# Side-chain changes in a minibinder against a dodecin domain-containing protein

The starting design was a 94-residue minibinder that met its target, a dodecin domain-containing protein, with a helix and a strand.

Target sequence: MSSVARVTEISAVSEKSFEDAVKVGVERASQTLRGLQSAWIKEQEVKIDDSGAITGYKVHMLVTFVLE

Starting binder: RSLARRRFVVTARLLGVSDADRGRAALAILRLADAVARAFGARLPTLVFRNDPRLRTRIIGITREGVDRREVERRIKRHVRAYFRRRGFRVRVR

Folding the sequences together gives this model.
Amino acid sequence: MSSVARVTEISAVSEKSFEDAVKVGVERASQTLRGLQSAWIKEQEVKIDDSGAITGYKVHMLVTFVLE
Amino acid sequence: RSLARRRFVVTARLLGVSDADRGRAALAILRLADAVARAFGARLPTLVFRNDPRLRTRIIGITREGVDRREVERRIKRHVRAYFRRRGFRVRVR
């Protein structure tokens, strides 16, 4: 028996933290796709304005869903 | 003037992480990004973390004009080393 999984790259942004960005991204993905197995956090980027203030936290994730 | 002169890369790799500790390690890497951003972000108009499945993270930064790039890089390495060691991980930082 073989199985197939789909890997989809998504991005999410939070004004609070990288952890919050991950949570929001996973929650949003789970609403649309069934069989969520894992999320690999590929990249994190800090948004910083001219004054040096952090204005955002962006994550890029590879989320894996089982297709059966 | 040149972005190349203000750019640095610091690499941290967690060593000998058991399967049981994989989740804790991944979370520590996620939270490291927040800690580094809060500590150093004012000097770094660009700060990006690229992660590798083998529990390696690359910290890519560009300093503001007039900031001593090598000193910021050294401070980040020290901070990262202490961060992971305090959480019980062996780490190699370059």
């Amino acid at each position: 028996m073989s199985s197939v999984a789909r890997v989809t790259e998504i991005s999410a942004v939070s004004e609070k933290s990288f952890e919050d960005a991950v949570k929001v991204g996973v929650e949003r993905a789970s609403q649309t796709l069934r069989g969520l197995q894992s999320a690999w956090i590929k990249e994190q980027e800090v948004k910083i304005d001219d004054s040096g203030a952090i204005t955002g936290y962006k994550v890029h994730m590879l989320v894996t869903f089982v297709l059966e | 003037r040149s972005l190349a002169r203000r750019r640095f890369v610091v690499t941290a790799r967690l060593l000998g992480v058991s399967d049981a500790d994989r989740g804790r390690a991944a979370l520590a890497i996620l939270r490291l990004a927040d800690a580094v951003a809060r500590a150093f972000g004012a000097r770094l108009p660009t700060l990006v973390f690229r992660n590798d499945p083998r529990l390696r993270t690359r910290i890519i930064g560009i300093t503001r004009e007039g900031v001593d790039r090598r000193e910021v890089e050294r401070r980040i390495k020290r901070h990262v080393r202490a961060y992971f060691r305090r959480r019980g991980f062996r780490v190699r930082v370059r």

The binder's second strand paired with the target strand running from Lys42 to Val46, while its first helix lay over target Phe18, Glu19, Val22 and Val46. All structures and outcomes here were computed by prediction, not measured. Each step was made on the best design so far, called the template.

## Step 1: L30E

Binder Leu30, on the helix, rested against target Phe18, Glu19 and Val22. With L30E, predicted binding was far poorer, and the binder could not be placed reliably. Glutamate probably suffered from putting a charge on a largely greasy patch, beside the already negative target Glu19.

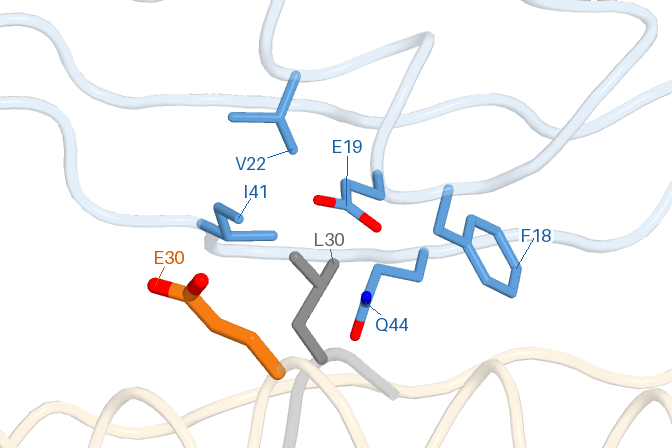
L30E near target Phe18, Glu19, Val22 and Gln44, with the old side chain gray, the new one orange and target residues blue. The close-ups each come from a single predicted structure, whose polar contacts are dashed; the discussion ignores those that don't recur across predictions.

## Step 2: G41L and F49H

Binder Gly41, on the helix, grazed target Ile48, while Phe49, on the strand, lay against target Gln44 and hydrogen-bonded to its backbone. According to the prediction, the pair made the binder much worse at holding the target. No dependable arrangement emerged. Leucine may have crowded the helix, or histidine may have been too polar.

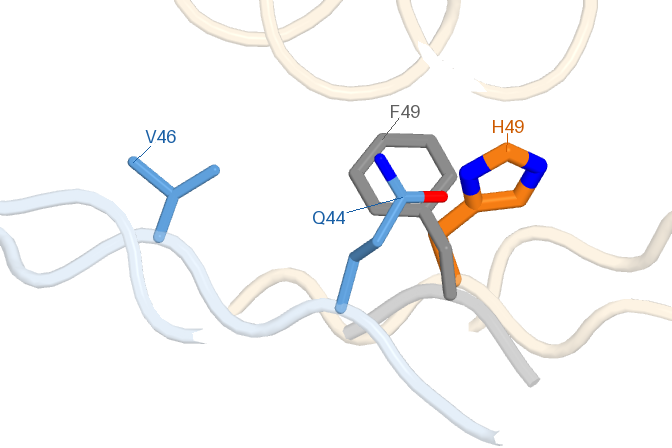
F49H with target Gln44 and Val46.

## Step 3: V48R

Binder Val48, on the strand, sat against target Glu43 and Glu45. When arginine went in, predicted affinity held about steady. Arg48 formed a salt bridge with Glu43 and still touched Glu45, but binder Phe49 lost its packing against target Gln44. Exposed salt bridges often gain little over contact with water. The template stayed.

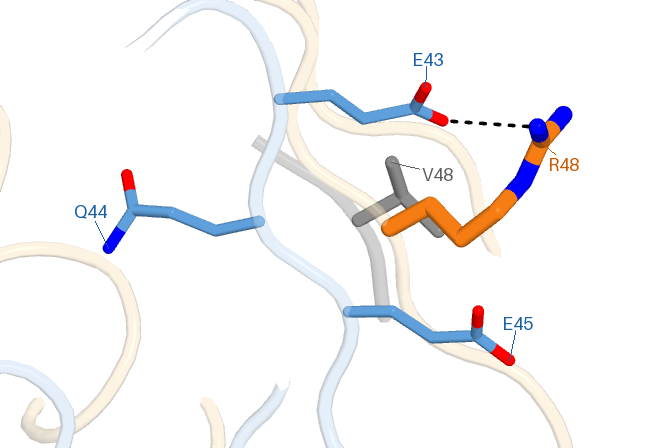
V48R with target Glu43, Gln44 and Glu45.

## Step 4: A37M and D52E

Binder Ala37, on the helix, touched target Val46, and Asp52, on the strand, brushed target Trp40. Our model estimated that the two changes diminished binding. The binder's placement became uncertain. Methionine may have been too long for the space, though the glutamate could also have contributed.

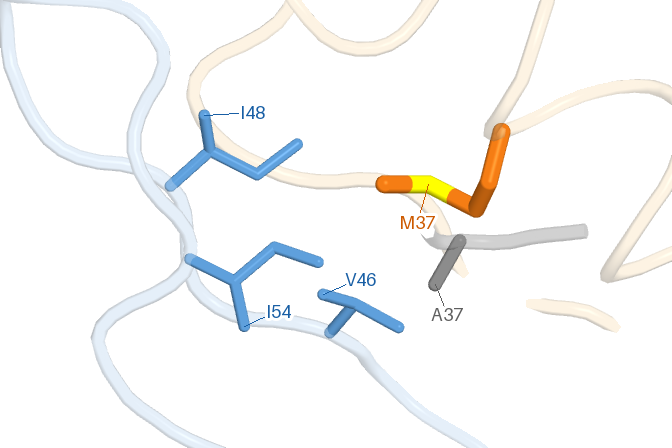
A37M with target Val46, Ile48 and Ile54.

## Step 5: A33M

Binder Ala33, on the helix, leaned on target Phe18. Under A33M, the predicted interface was neither stronger nor weaker. Methionine kept that contact and reached target Gln44, Glu45 and Val46, but binder Leu47 lost its backbone hydrogen bond to Val46. Extra packing may have been offset by poorer strand pairing, and the change was not kept.

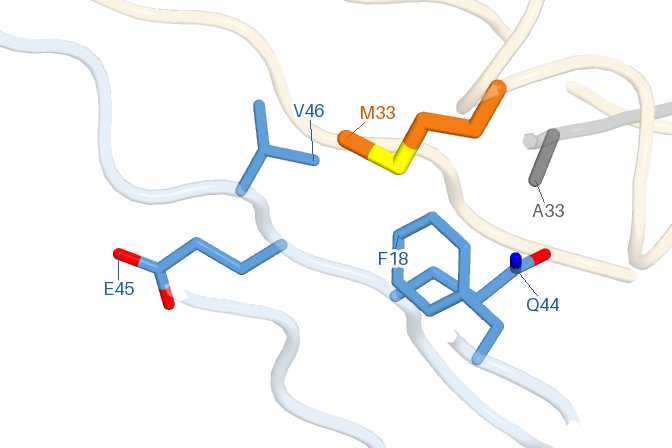
A33M with target Phe18, Gln44, Glu45 and Val46.

## Step 6: L47Q

Binder Leu47, on the strand, met target Val46 through both packing and a backbone hydrogen bond. With L47Q, binding was likely to be far poorer, and the model found no convincing fit. Burying a polar amide against valine was probably costly.

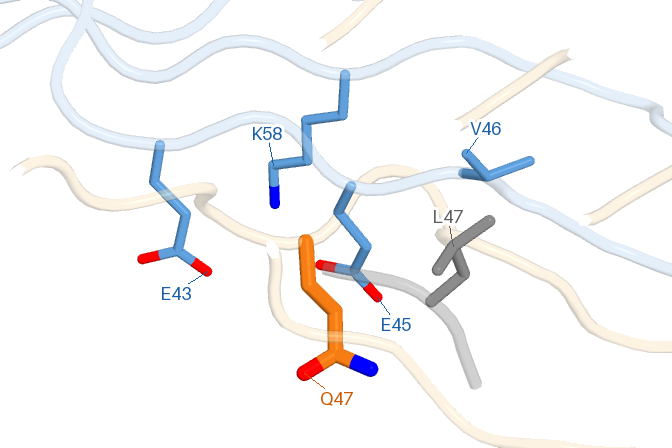
L47Q laid onto the earlier design's pose, with target Glu43, Glu45, Val46 and Lys58.

## Step 7: R50P

Binder Arg50, on the strand, lay along target Glu43 and formed a salt bridge with it. The prediction had R50P making the binder worse at holding the target, with no trustworthy docking. Proline removes the charge and tends to distort strands, which could have disturbed the pairing on either side.

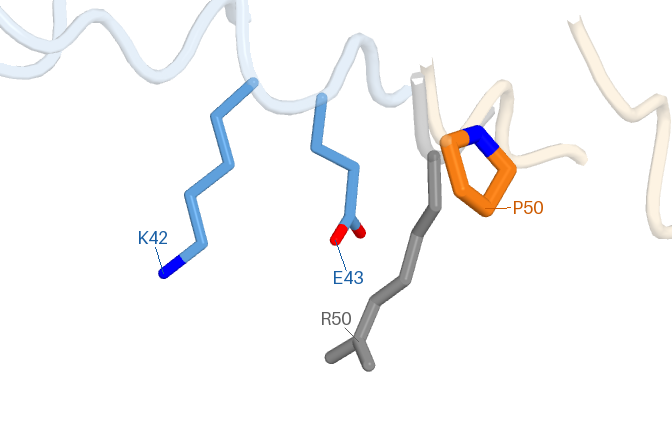
R50P with target Lys42 and Glu43.

## Step 8: L47I

This step returned to binder Leu47, the strand partner of target Val46. When isoleucine went in, predicted affinity held roughly level. Ile47 still pressed against Val46, although the backbone hydrogen bond was gone. Taken with L47Q, this suggested that nonpolar character mattered more than exact shape. The template kept leucine.

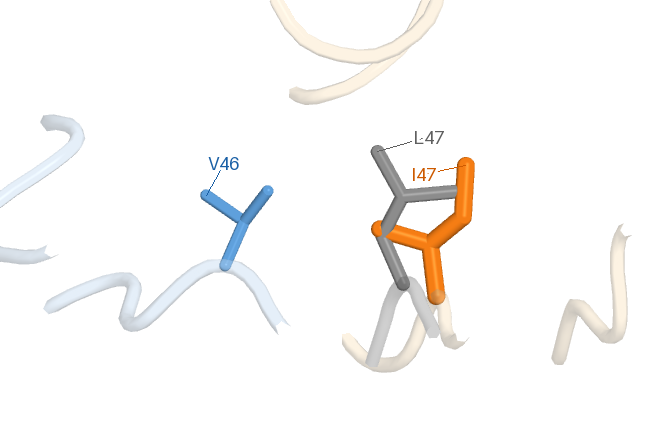
L47I with target Val46.

## Step 9: P45I

Binder Pro45, on the strand, made only slight contact with target Ile48. Our model estimated that P45I boosted binding, and it became the template. Isoleucine was just as marginal a contact, so the interface did not explain the gain. Replacing proline with a strand-favoring residue may have steadied the binder itself.

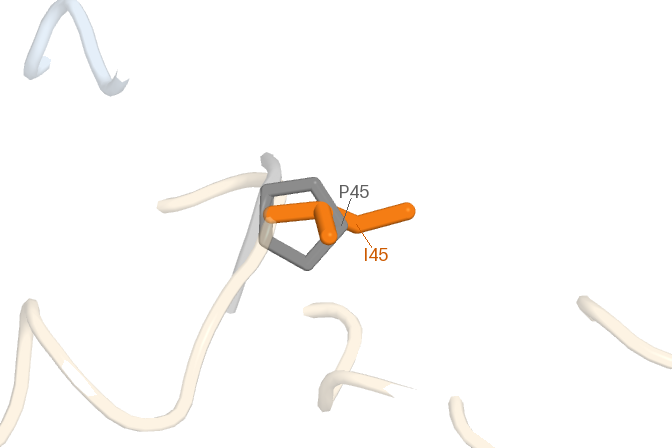
P45I, with no target residue close enough to be drawn.

## Step 10: L32M and A42R

Both positions lay on the binder's helix, where Leu32 had no consistent target contact and Ala42 skimmed target Gly52. Under the two changes, the predicted interface became stronger, and both were carried forward. Neither new residue added a contact, though binder Arg31 now packed against target Glu19. The cause was unclear, and neither change could be credited alone.

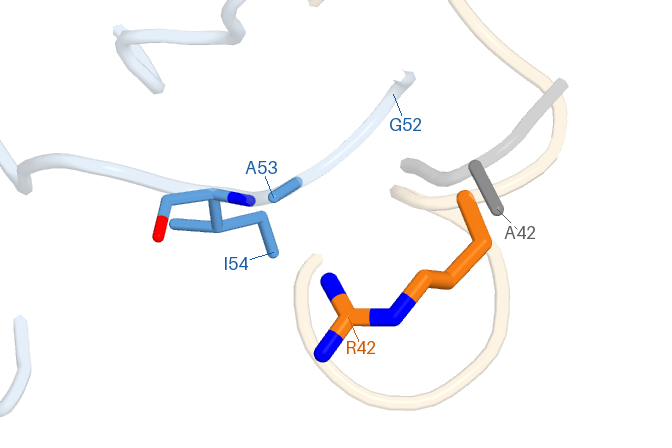
A42R with target Gly52, Ala53 and Ile54.

## Step 11: L30R and F49N

In this template, binder Leu30 covered target Phe18, Glu19 and Val22, and Phe49 touched target Phe18 and Gln44. With both replaced, expected binding was far poorer. Arg30 shifted to target Ile41 and Gln44, while Asn49 kept only the backbone bond to Gln44. Binder Asp34 also lost its hold on target Ser17 and Glu19. Stripping nonpolar cover from Phe18 was the likely problem.

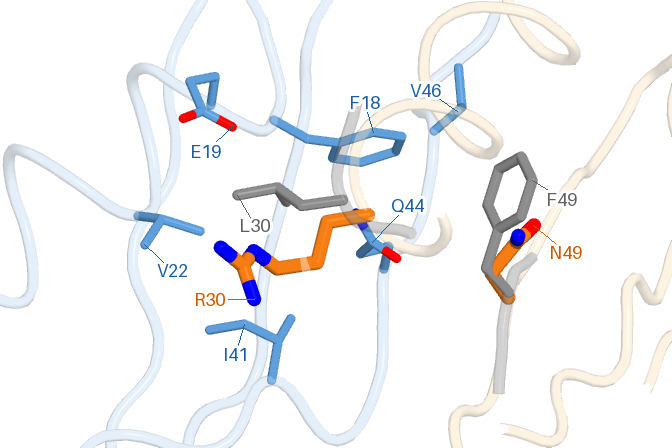
L30R and F49N with target Phe18, Glu19, Val22, Ile41, Gln44 and Val46.

## Step 12: L27H and A33E

On the binder's helix, Leu27 brushed target Glu19 and Ala33 touched target Phe18. According to the prediction, this pair left the binder much worse at holding the target. No reliable complex resulted. A carboxylate against the phenylalanine ring was a plausible cause, but the histidine was never tested separately.

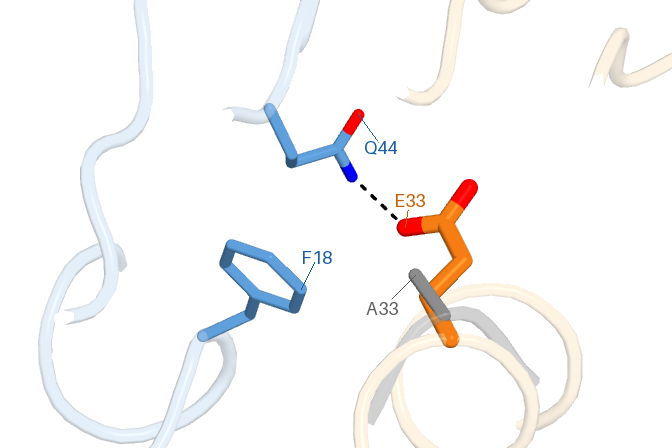
A33E with target Phe18 and Gln44.

## Step 13: R64Y

Binder Arg64, in a loop, only lightly touched target Asp50, Ser51 and Gly52 in this template. When tyrosine replaced it, predicted affinity fell sharply. Tyr64 settled against Gly52, so the contacts alone did not explain the drop. A flexible positive side chain may have suited this acidic target loop better than a neutral ring.

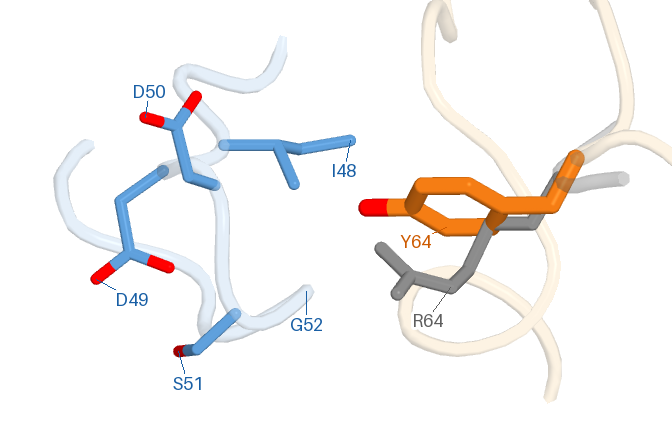
R64Y with target Ile48, Asp49, Asp50, Ser51 and Gly52.

## Step 14: A37D

Binder Ala37 now sat in loose contact with target Phe18, Val46, Ile54 and Tyr57. Our model estimated that A37D greatly diminished binding. Asp37 touched Val46 and hydrogen-bonded to Tyr57, but that bond probably could not repay the cost of burying a charge among hydrophobic residues.

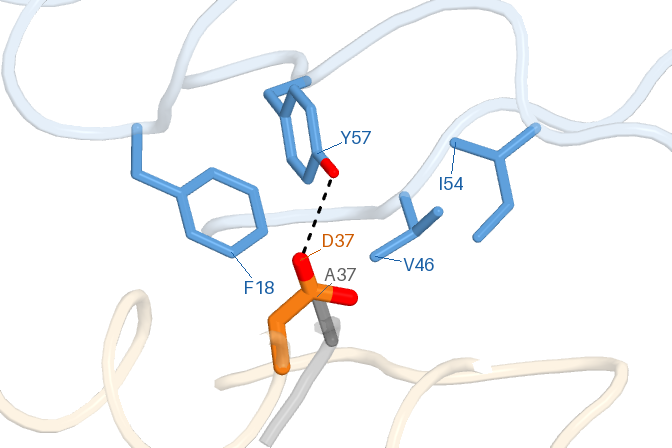
A37D with target Phe18, Val46, Ile54 and Tyr57.

## Step 15: G41A

Binder Gly41 only just reached target Ile48, Gly52 and Ile54. Under G41A, the predicted interface became stronger, and this became the template. The new methyl group nestled against both isoleucines, and binder Ala37 closed onto target Val46. Alanine likely filled a small gap, and it also favors helices more than glycine does.

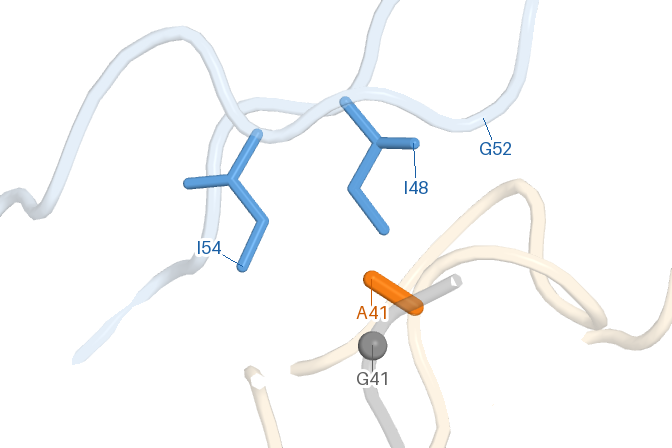
G41A with target Ile48, Gly52 and Ile54.

## Step 16: A41V and F49D

Binder Ala41 rested on target Ile48 and Ile54, and Phe49 on target Phe18 and Gln44. With these changes, binding was likely to be far poorer. Val41 kept both isoleucine contacts, whereas Asp49 hydrogen-bonded to Gln44 but no longer reached Phe18. Losing the aromatic ring was a plausible cause, though valine may have shared the blame.

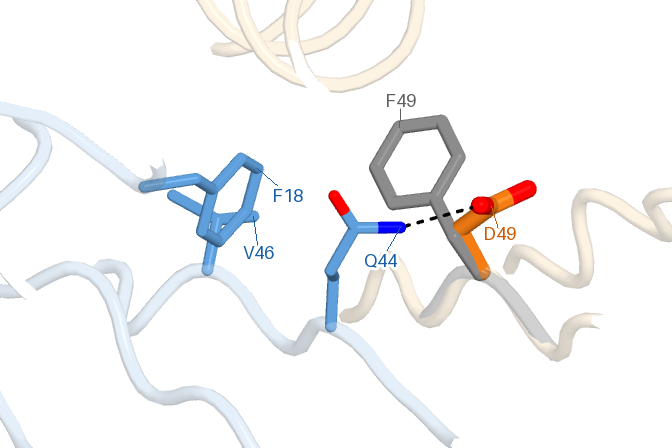
F49D with target Phe18, Gln44 and Val46.

## Step 17: A33K and A41V

Binder Ala33 touched target Phe18, and Ala41 the target's Ile48 and Ile54. The prediction had this pair making the binder much worse at holding the target. Neither new residue kept a lasting contact, and binder Ala37 and Arg38 lost theirs with target Val46 and Lys16. The helix seemed to have been displaced, perhaps by lysine's charge, valine's branching or both.

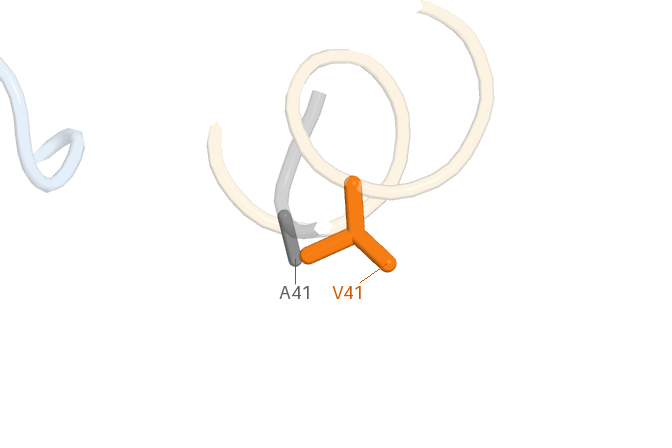
A41V, with the old binder laid onto the new pose and no target residue close enough to be drawn.

## The resulting design

The best design was the template from step 15, carrying L32M, G41A, A42R and P45I. Its interface was modelled with confidence, and its predicted binding was far better than that of the starting design.

Final binder: RSLARRRFVVTARLLGVSDADRGRAALAILRMADAVARAFARRLITLVFRNDPRLRTRIIGITREGVDRREVERRIKRHVRAYFRRRGFRVRVR

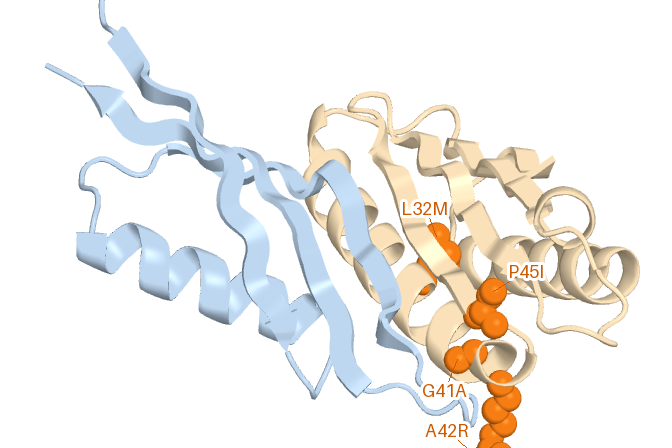
The whole final complex, with the target pale blue, the binder pale orange and the side chains that differ from the start as orange spheres.

## What this target wants from a binder

The predictions favored backbone pairing of binder positions 47, 49 and 51 with target Val46, Gln44 and Lys42, alongside nonpolar cover for target Phe18, Val22 and Val46. That meant leucine at binder position 30, leucine or isoleucine at 47, and phenylalanine at 49, although Phe49 was only ever replaced alongside another change.

On the binder's helix, they favored alanine at 37, facing target Val46, and at 41, facing target Ile48 and Ile54. Larger residues at 41 appeared only in paired changes, all of which fared much worse. Position 33 accepted alanine or methionine.

Charge suited the rim, where binder Arg31 met target Glu19, Arg50 met target Glu43, and Arg64 reached the target's Asp50 loop. The predictions argued against proline at binder positions 45 and 50, tyrosine at 64, and charged or polar side chains at 30, 37 and 47, and probably at 33 and 49, even when they offered a new hydrogen bond.